The target is a CYTH domain-containing protein: MAQEIERKFLVVDDSYKQEAYSQSRIVQGYICSARGRTVRVRIRGDKGYLTIKGASNASGMSRYEWEKEISLQEAEELMKLCEPGVIDKTRYLVKSGKHTFEIDEFYGDNEGLVVAEVELKYEDESYEKPHFIGQEVTGDVRYYNSSLMKTPFCRWETL

The starting binder is a nanobody, numbered sequentially along its chain: QVQLVESGGGLVQAGGSLRLSCAASGFTGSIDLMAWFRRAPGKEREFVAAIFEKDGRTFYTDSVKGRFTISRDHAKNTVSLQMNSLRPEDTAVYYCAAATRDSDDDDHDYEVYWGQGTRVTVSA

Co-folded model of the target and the binder:
Amino acid sequence: MAQEIERKFLVVDDSYKQEAYSQSRIVQGYICSARGRTVRVRIRGDKGYLTIKGASNASGMSRYEWEKEISLQEAEELMKLCEPGVIDKTRYLVKSGKHTFEIDEFYGDNEGLVVAEVELKYEDESYEKPHFIGQEVTGDVRYYNSSLMKTPFCRWETL
Amino acid sequence: QVQLVESGGGLVQAGGSLRLSCAASGFTGSIDLMAWFRRAPGKEREFVAAIFEKDGRTFYTDSVKGRFTISRDHAKNTVSLQMNSLRPEDTAVYYCAAATRDSDDDDHDYEVYWGQGTRVTVSA
């Protein structure tokens, strides 16, 4: 079964900020990241979310999930209990033809990193690239959130 | 204990070919993708190629498209990088990487593992 298809890119300038029709702040971290018992705090815009997930079943295809919307104030306090590696970014949405690009500008230990993504229905689907799109980094696992939490952008040159 | 072990590096003349292999062992979860990176002297590690396990999609950095081919051998649990038309600028230590996924939307469930590297030297 084909998985969700994403293409990832770096950007060559900040013009996406003027072209975006939407933006939202996203902050997330884990109070507990242990496999089979994760506790995640996420702030998206003016709302917070507390998510608890159990172990995956034998196939790796399902797991217990519990999530509750919490107030921004509650999420901010719980964020202080998170393990190191909190992700802090602003997501901009830019229309390009039939597609939407999501541009994430990172802060904190990932300061200076901007990553754009587009979701496609199939591998060979044509799409229009905005002019701010630069080098493709699809498949470069260093840009995964889990990798950035453990090995933030500020430390890449010491790898 | 998870291990990624690269092999196949060596010295080759420009225009030549090499095939790198990476054997994966000790994984208890499913591997989502495998990739090759390289580090040239005095430079940062850079992405070369990746292959997604489930559908076989491949991605390459621009400088190697048409010359390098990444492939997967499910029977041997290995990933390979066929490198043709080698150039002196391809000289680097090549690293294998694997990412495991625990079926979450884009969150913390990925784990990324790295091999020790294998040296490729392309002489003019």

All structures and binding outcomes here are computed predictions, not measurements.

The first design makes S103R and V112L in the binder's CDR3 loop. The starting nanobody has no reliable placement on the target, so neither old residue has known contacts. Versus this parent sequence, the design is predicted to bind worse. Its placement is also uncertain, leaving the loss unexplained.

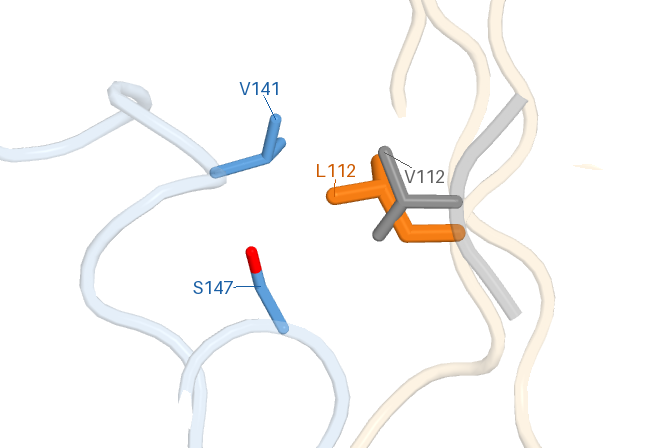
V112L is shown with target V141 and S147, with the old side chain gray, the new one orange and target residues blue. These views use one predicted model apiece and draw its polar contacts as dashes; the text counts only contacts that most of the models share.

Next, L33Y in CDR1 joins D104Y and V112Y in CDR3, again at positions with unknown partners. Predicted binding deteriorates. The bulky tyrosines may be hard to accommodate, but there is no dependable structure to check this against.

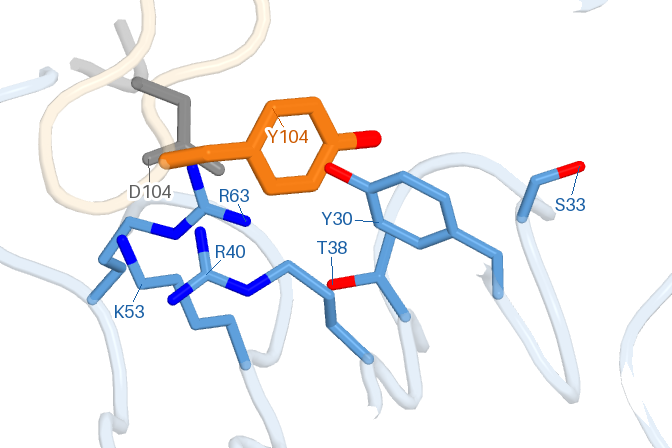
D104Y is shown with target residues including Y30, R40, K53 and R63.

D106S removes a CDR3 charge and E111D shortens an acidic side chain, neither with established contacts. The pair is likely neutral for binding relative to the parent sequence. The binder's position remains unresolved, and neither mutation is kept.

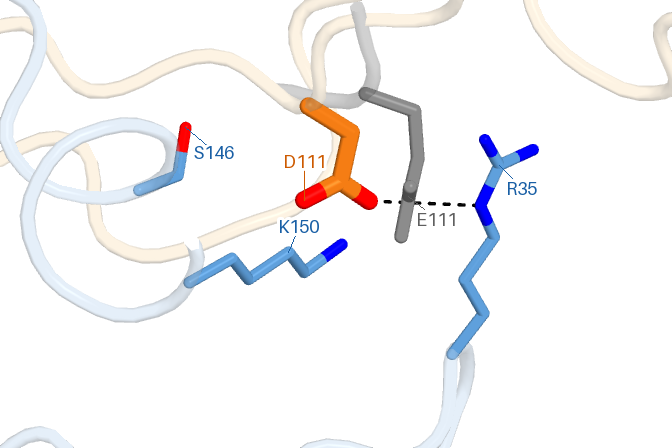
E111D is shown with target R35, S146 and K150.

L33V, R57K and D106G alter one residue in each CDR, all without known partners. Once they are introduced, the modelled interaction persists essentially unaltered. No trustworthy contacts emerge, and the parent sequence stays.

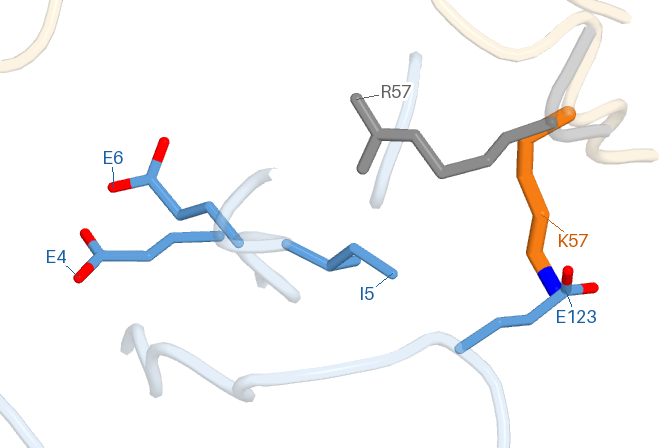
R57K is shown with target E4, I5, E6 and E123.

A50L enlarges a CDR2 residue, while D102W and D105W exchange CDR3 acids for tryptophans. The old contacts are unknown. Versus the parent sequence, this design is expected to bind worse. Added bulk or lost charge could be responsible, but the placement is too uncertain to say.

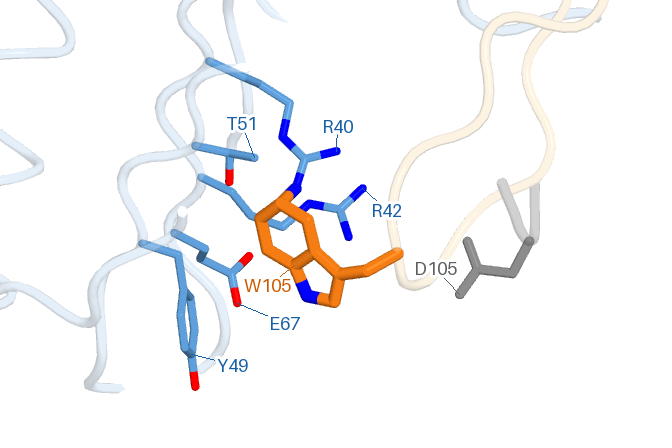
D105W is shown with target residues including R40, R42 and Y49, with the old binder overlaid on the new pose.

T28V and L33I in CDR1 and S103T in CDR3 put beta-branched side chains at positions with no assigned contacts. Predicted binding remains comparable. The binder now has a definite placement: I33 rests against target V141 and Y144, T103 grazes target K53 and R63, and V28 has no consistent partner. A clearer placement brings no evident gain here, and the mutations are dropped.

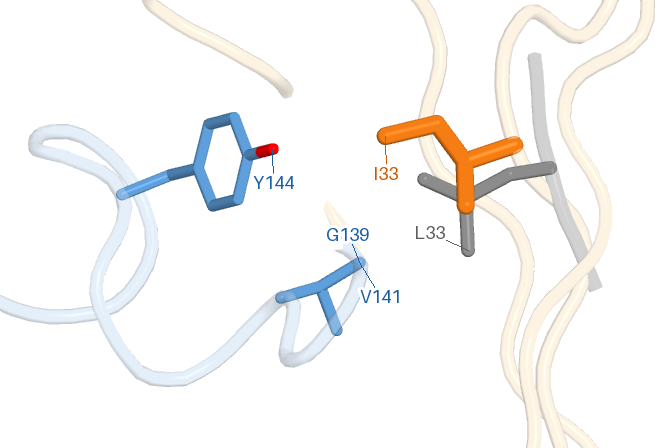
L33I is shown with target G139, V141 and Y144.

D32Y and L33A change neighbouring CDR1 residues of the still unplaced parent sequence. Together they are likely detrimental to binding. No reliable contacts are available to explain why.

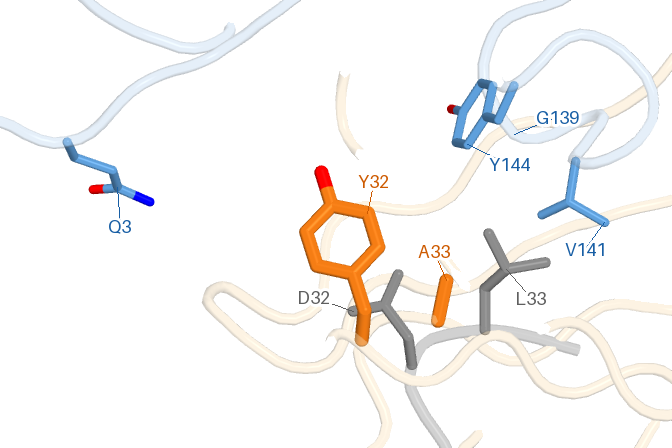
L33A and D32Y are shown with target Q3, G139, V141 and Y144.

L33A returns with K54R in CDR2 and D104S in CDR3, their original partners again unknown. Once they are introduced, the predicted interaction weakens, and the placement stays unresolved. Both designs containing A33 fare worse, which may reflect lost hydrophobic surface, though neither isolates that mutation.

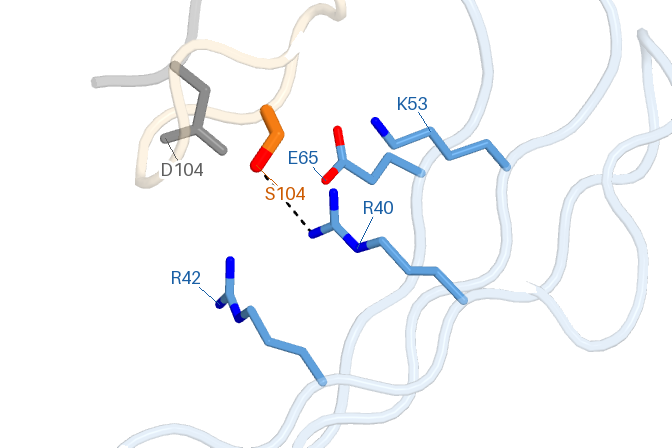
D104S is shown with target R40, R42, K53 and E65, with the old binder overlaid on the new pose.

H108K and Y113W change two CDR3 residues whose contacts are undetermined. Versus the parent sequence, the design is predicted to bind better. Binder K108 forms salt bridges with target E4, E6 and E119, while W113 finds no stable partner. A flexible, positively charged lysine suits this acidic cluster better than a mostly neutral histidine, a plausible reason for the gain, although a contribution from W113 cannot be excluded. Both mutations enter the parent sequence.

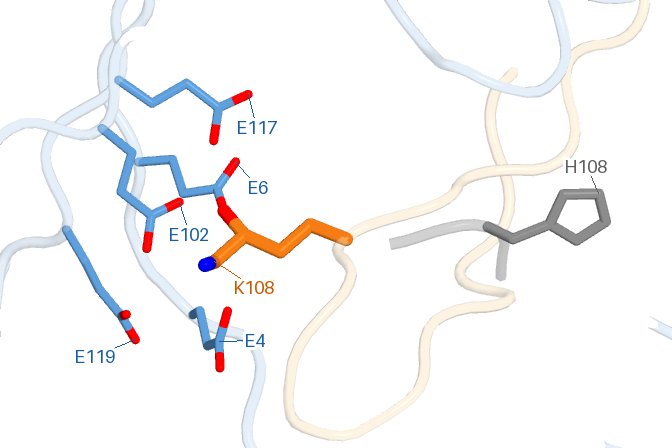
H108K is shown with target residues including E4, E6 and E119, with the old binder overlaid on the new pose.

D104S, D106S and D107Y remove acids from CDR3. Binder D104 pairs with target R40 and lies against K53, though near the like-charged E65. D106 forms salt bridges with target R42 and R44, and D107 pairs with R42 and hydrogen-bonds to Q28. Predicted binding deteriorates sharply. The binder loses its reliable placement, suggesting that these acids collectively hold the loop against a basic patch. The parent sequence stays.

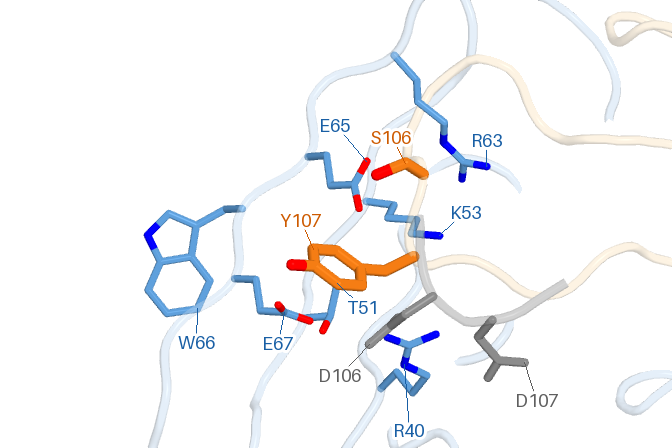
D107Y and D106S are shown with target residues including R40, K53 and R63, with the variant overlaid on the earlier design's pose.

D32Y changes a CDR1 residue with no lasting contact, and D55G removes a CDR2 acid close to target E123. The pair is likely beneficial for binding and is carried forward. Y32 brushes target E4 and Y144, and G55 only just reaches E123. Relief of charge repulsion is a reasonable explanation, but the two effects cannot be separated. Elsewhere, binder D105 gains a salt bridge to target K53, while binder D106 loses its bridge to R42 and binder E44 leaves W156.

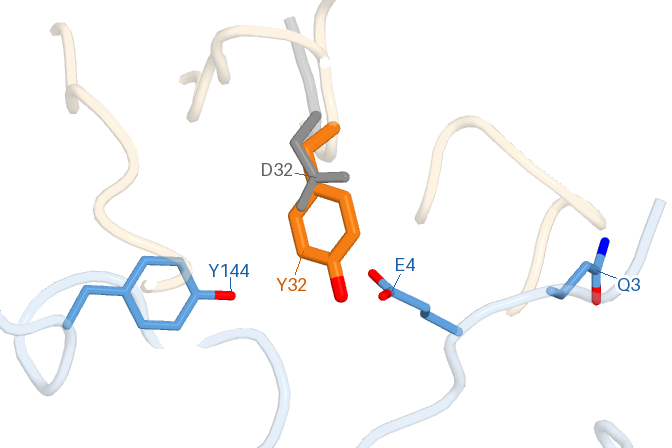
D32Y is shown with target Q3, E4 and Y144.

G29L adds a side chain at a CDR1 position that makes no consistent contact. Once it is introduced, the predicted interaction strengthens, and L29 joins the parent sequence. The leucine lightly touches target S56, binder R57 gains contact with target I5, and the bridge from binder D105 to K53 disappears. The gain belongs to this single mutation, yet so light a contact hardly explains it. Replacing glycine may also restrict the loop's flexibility.

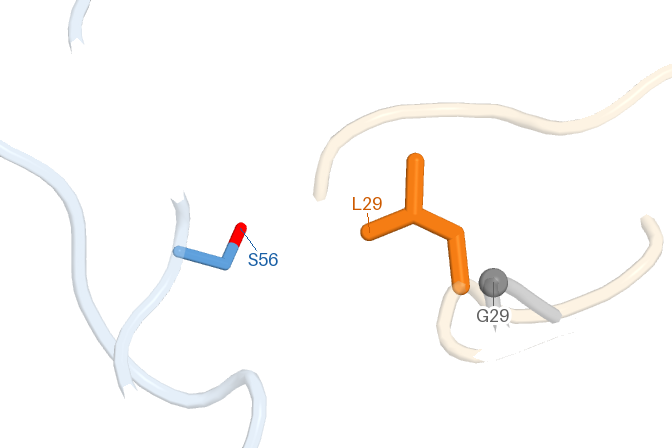
G29L is shown with target S56.

R57S in CDR2 comes with T100V and D106Y in CDR3. Binder R57 lies against target I5 and E123, whereas T100 and, by now, D106 have no stable partners. Versus the parent sequence, the design is predicted to bind better, and all three mutations are kept. S57 hydrogen-bonds to target E123, while V100 and Y106 remain unengaged. Binder Y32 gains a hydrogen bond to the backbone of target E6, as binder L33 and F52 lose contact with target V141 and G139, respectively. The smaller serine may fit this surface better, though the CDR3 changes could act indirectly.

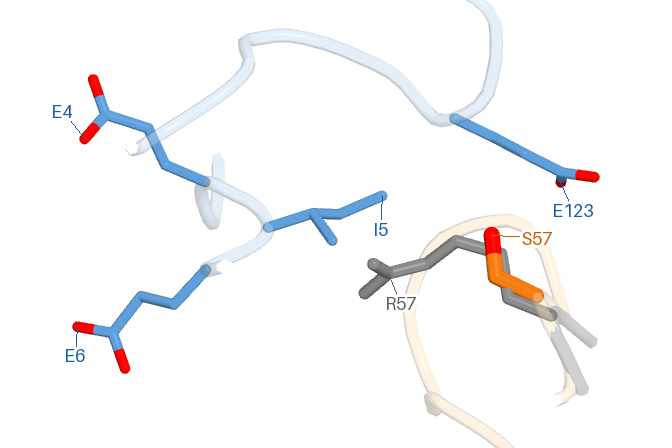
R57S is shown with target E4, I5, E6 and E123.

S57R and W113Y restore two starting residues, replacing the serine bonded to target E123 and a tryptophan that now rests on target R35. Predicted binding deteriorates, so the parent sequence stays. R57 still touches E123 but lacks the hydrogen bond and sits near the like-charged target R7, which may explain the loss. Y113 keeps the R35 contact and adds a hydrogen bond, but its own effect is not isolated. Elsewhere, binder L33 regains target V141, binder R101 pairs with target E4, and binder K54 loses its packing against target Q3.

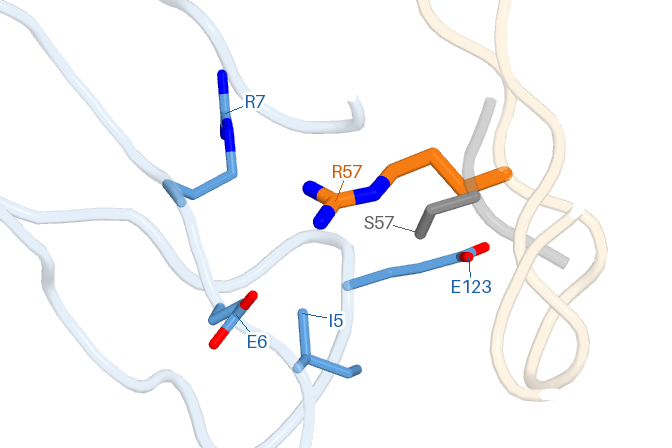
S57R is shown with target I5, E6, R7 and E123.

K54R replaces a CDR2 lysine that lies against target Q3 and hydrogen-bonds to the backbones of Q3 and K121. It is likely neutral for binding and is not kept. R54 still touches Q3 but loses those bonds. Binder F59 gains contact with target I5, and binder D109 loses its hydrogen bond to target Y30. The preserved charge and new packing may offset the losses.

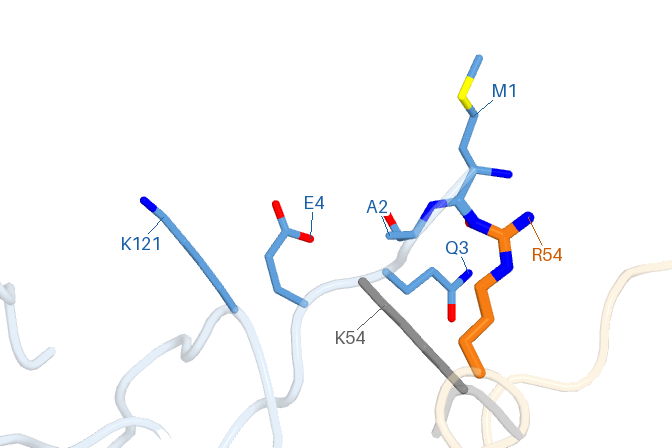
K54R is shown with target residues including Q3, E4 and K121.

The best design carries G29L, D32Y, D55G, R57S, T100V, D106Y, H108K and Y113W. It is predicted to bind far better than the start, with moderate confidence in its modelled interface.

Its sequence is: QVQLVESGGGLVQAGGSLRLSCAASGFTLSIYLMAWFRRAPGKEREFVAAIFEKGGSTFYTDSVKGRFTISRDHAKNTVSLQMNSLRPEDTAVYYCAAAVRDSDDYDKDYEVWWGQGTRVTVSA

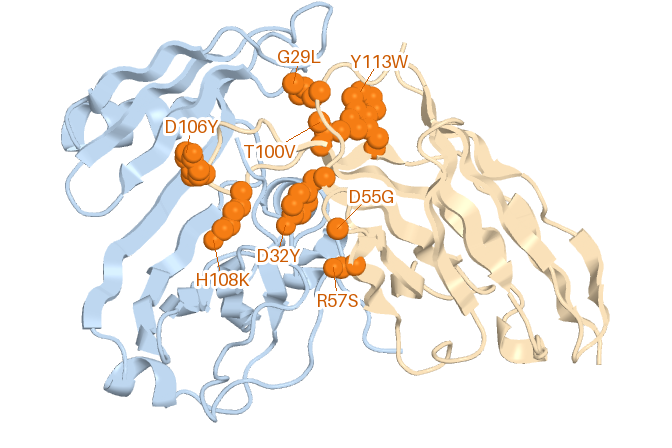
The final complex is shown with the target pale blue, the binder pale orange and side chains that differ from the start as orange spheres.

Against this target, the predictions favor a CDR3 that matches charge patch by patch. A lysine at binder position 108 faces target E6 and E119. Acids suit the basic regions: binder D109 pairs with target R40 and R42, D102 with R63, and E111 with R35.

Aromatic and hydrophobic side chains supply much of the remaining interface. Binder F37, F47, F52, F59, Y110, V112 and W114 cover the target stretch from E136 to Y144, and binder W113 rests on R35. In CDR1, Y32 meets target Q3 and E6, and L29 meets S56. In CDR2, the predictions favor small, uncharged residues at 55 and 57 near target E123, and accept lysine or arginine at 54. Most of these preferences rest on modelled contacts or grouped mutations, since only G29L shows a gain on its own.

The predictions argue against stripping the acids at binder positions 104, 106 and 107 together. More tentatively, they disfavor alanine or tyrosine at 33, an acid at 55 beside target E123, and arginine at 57 near target R7.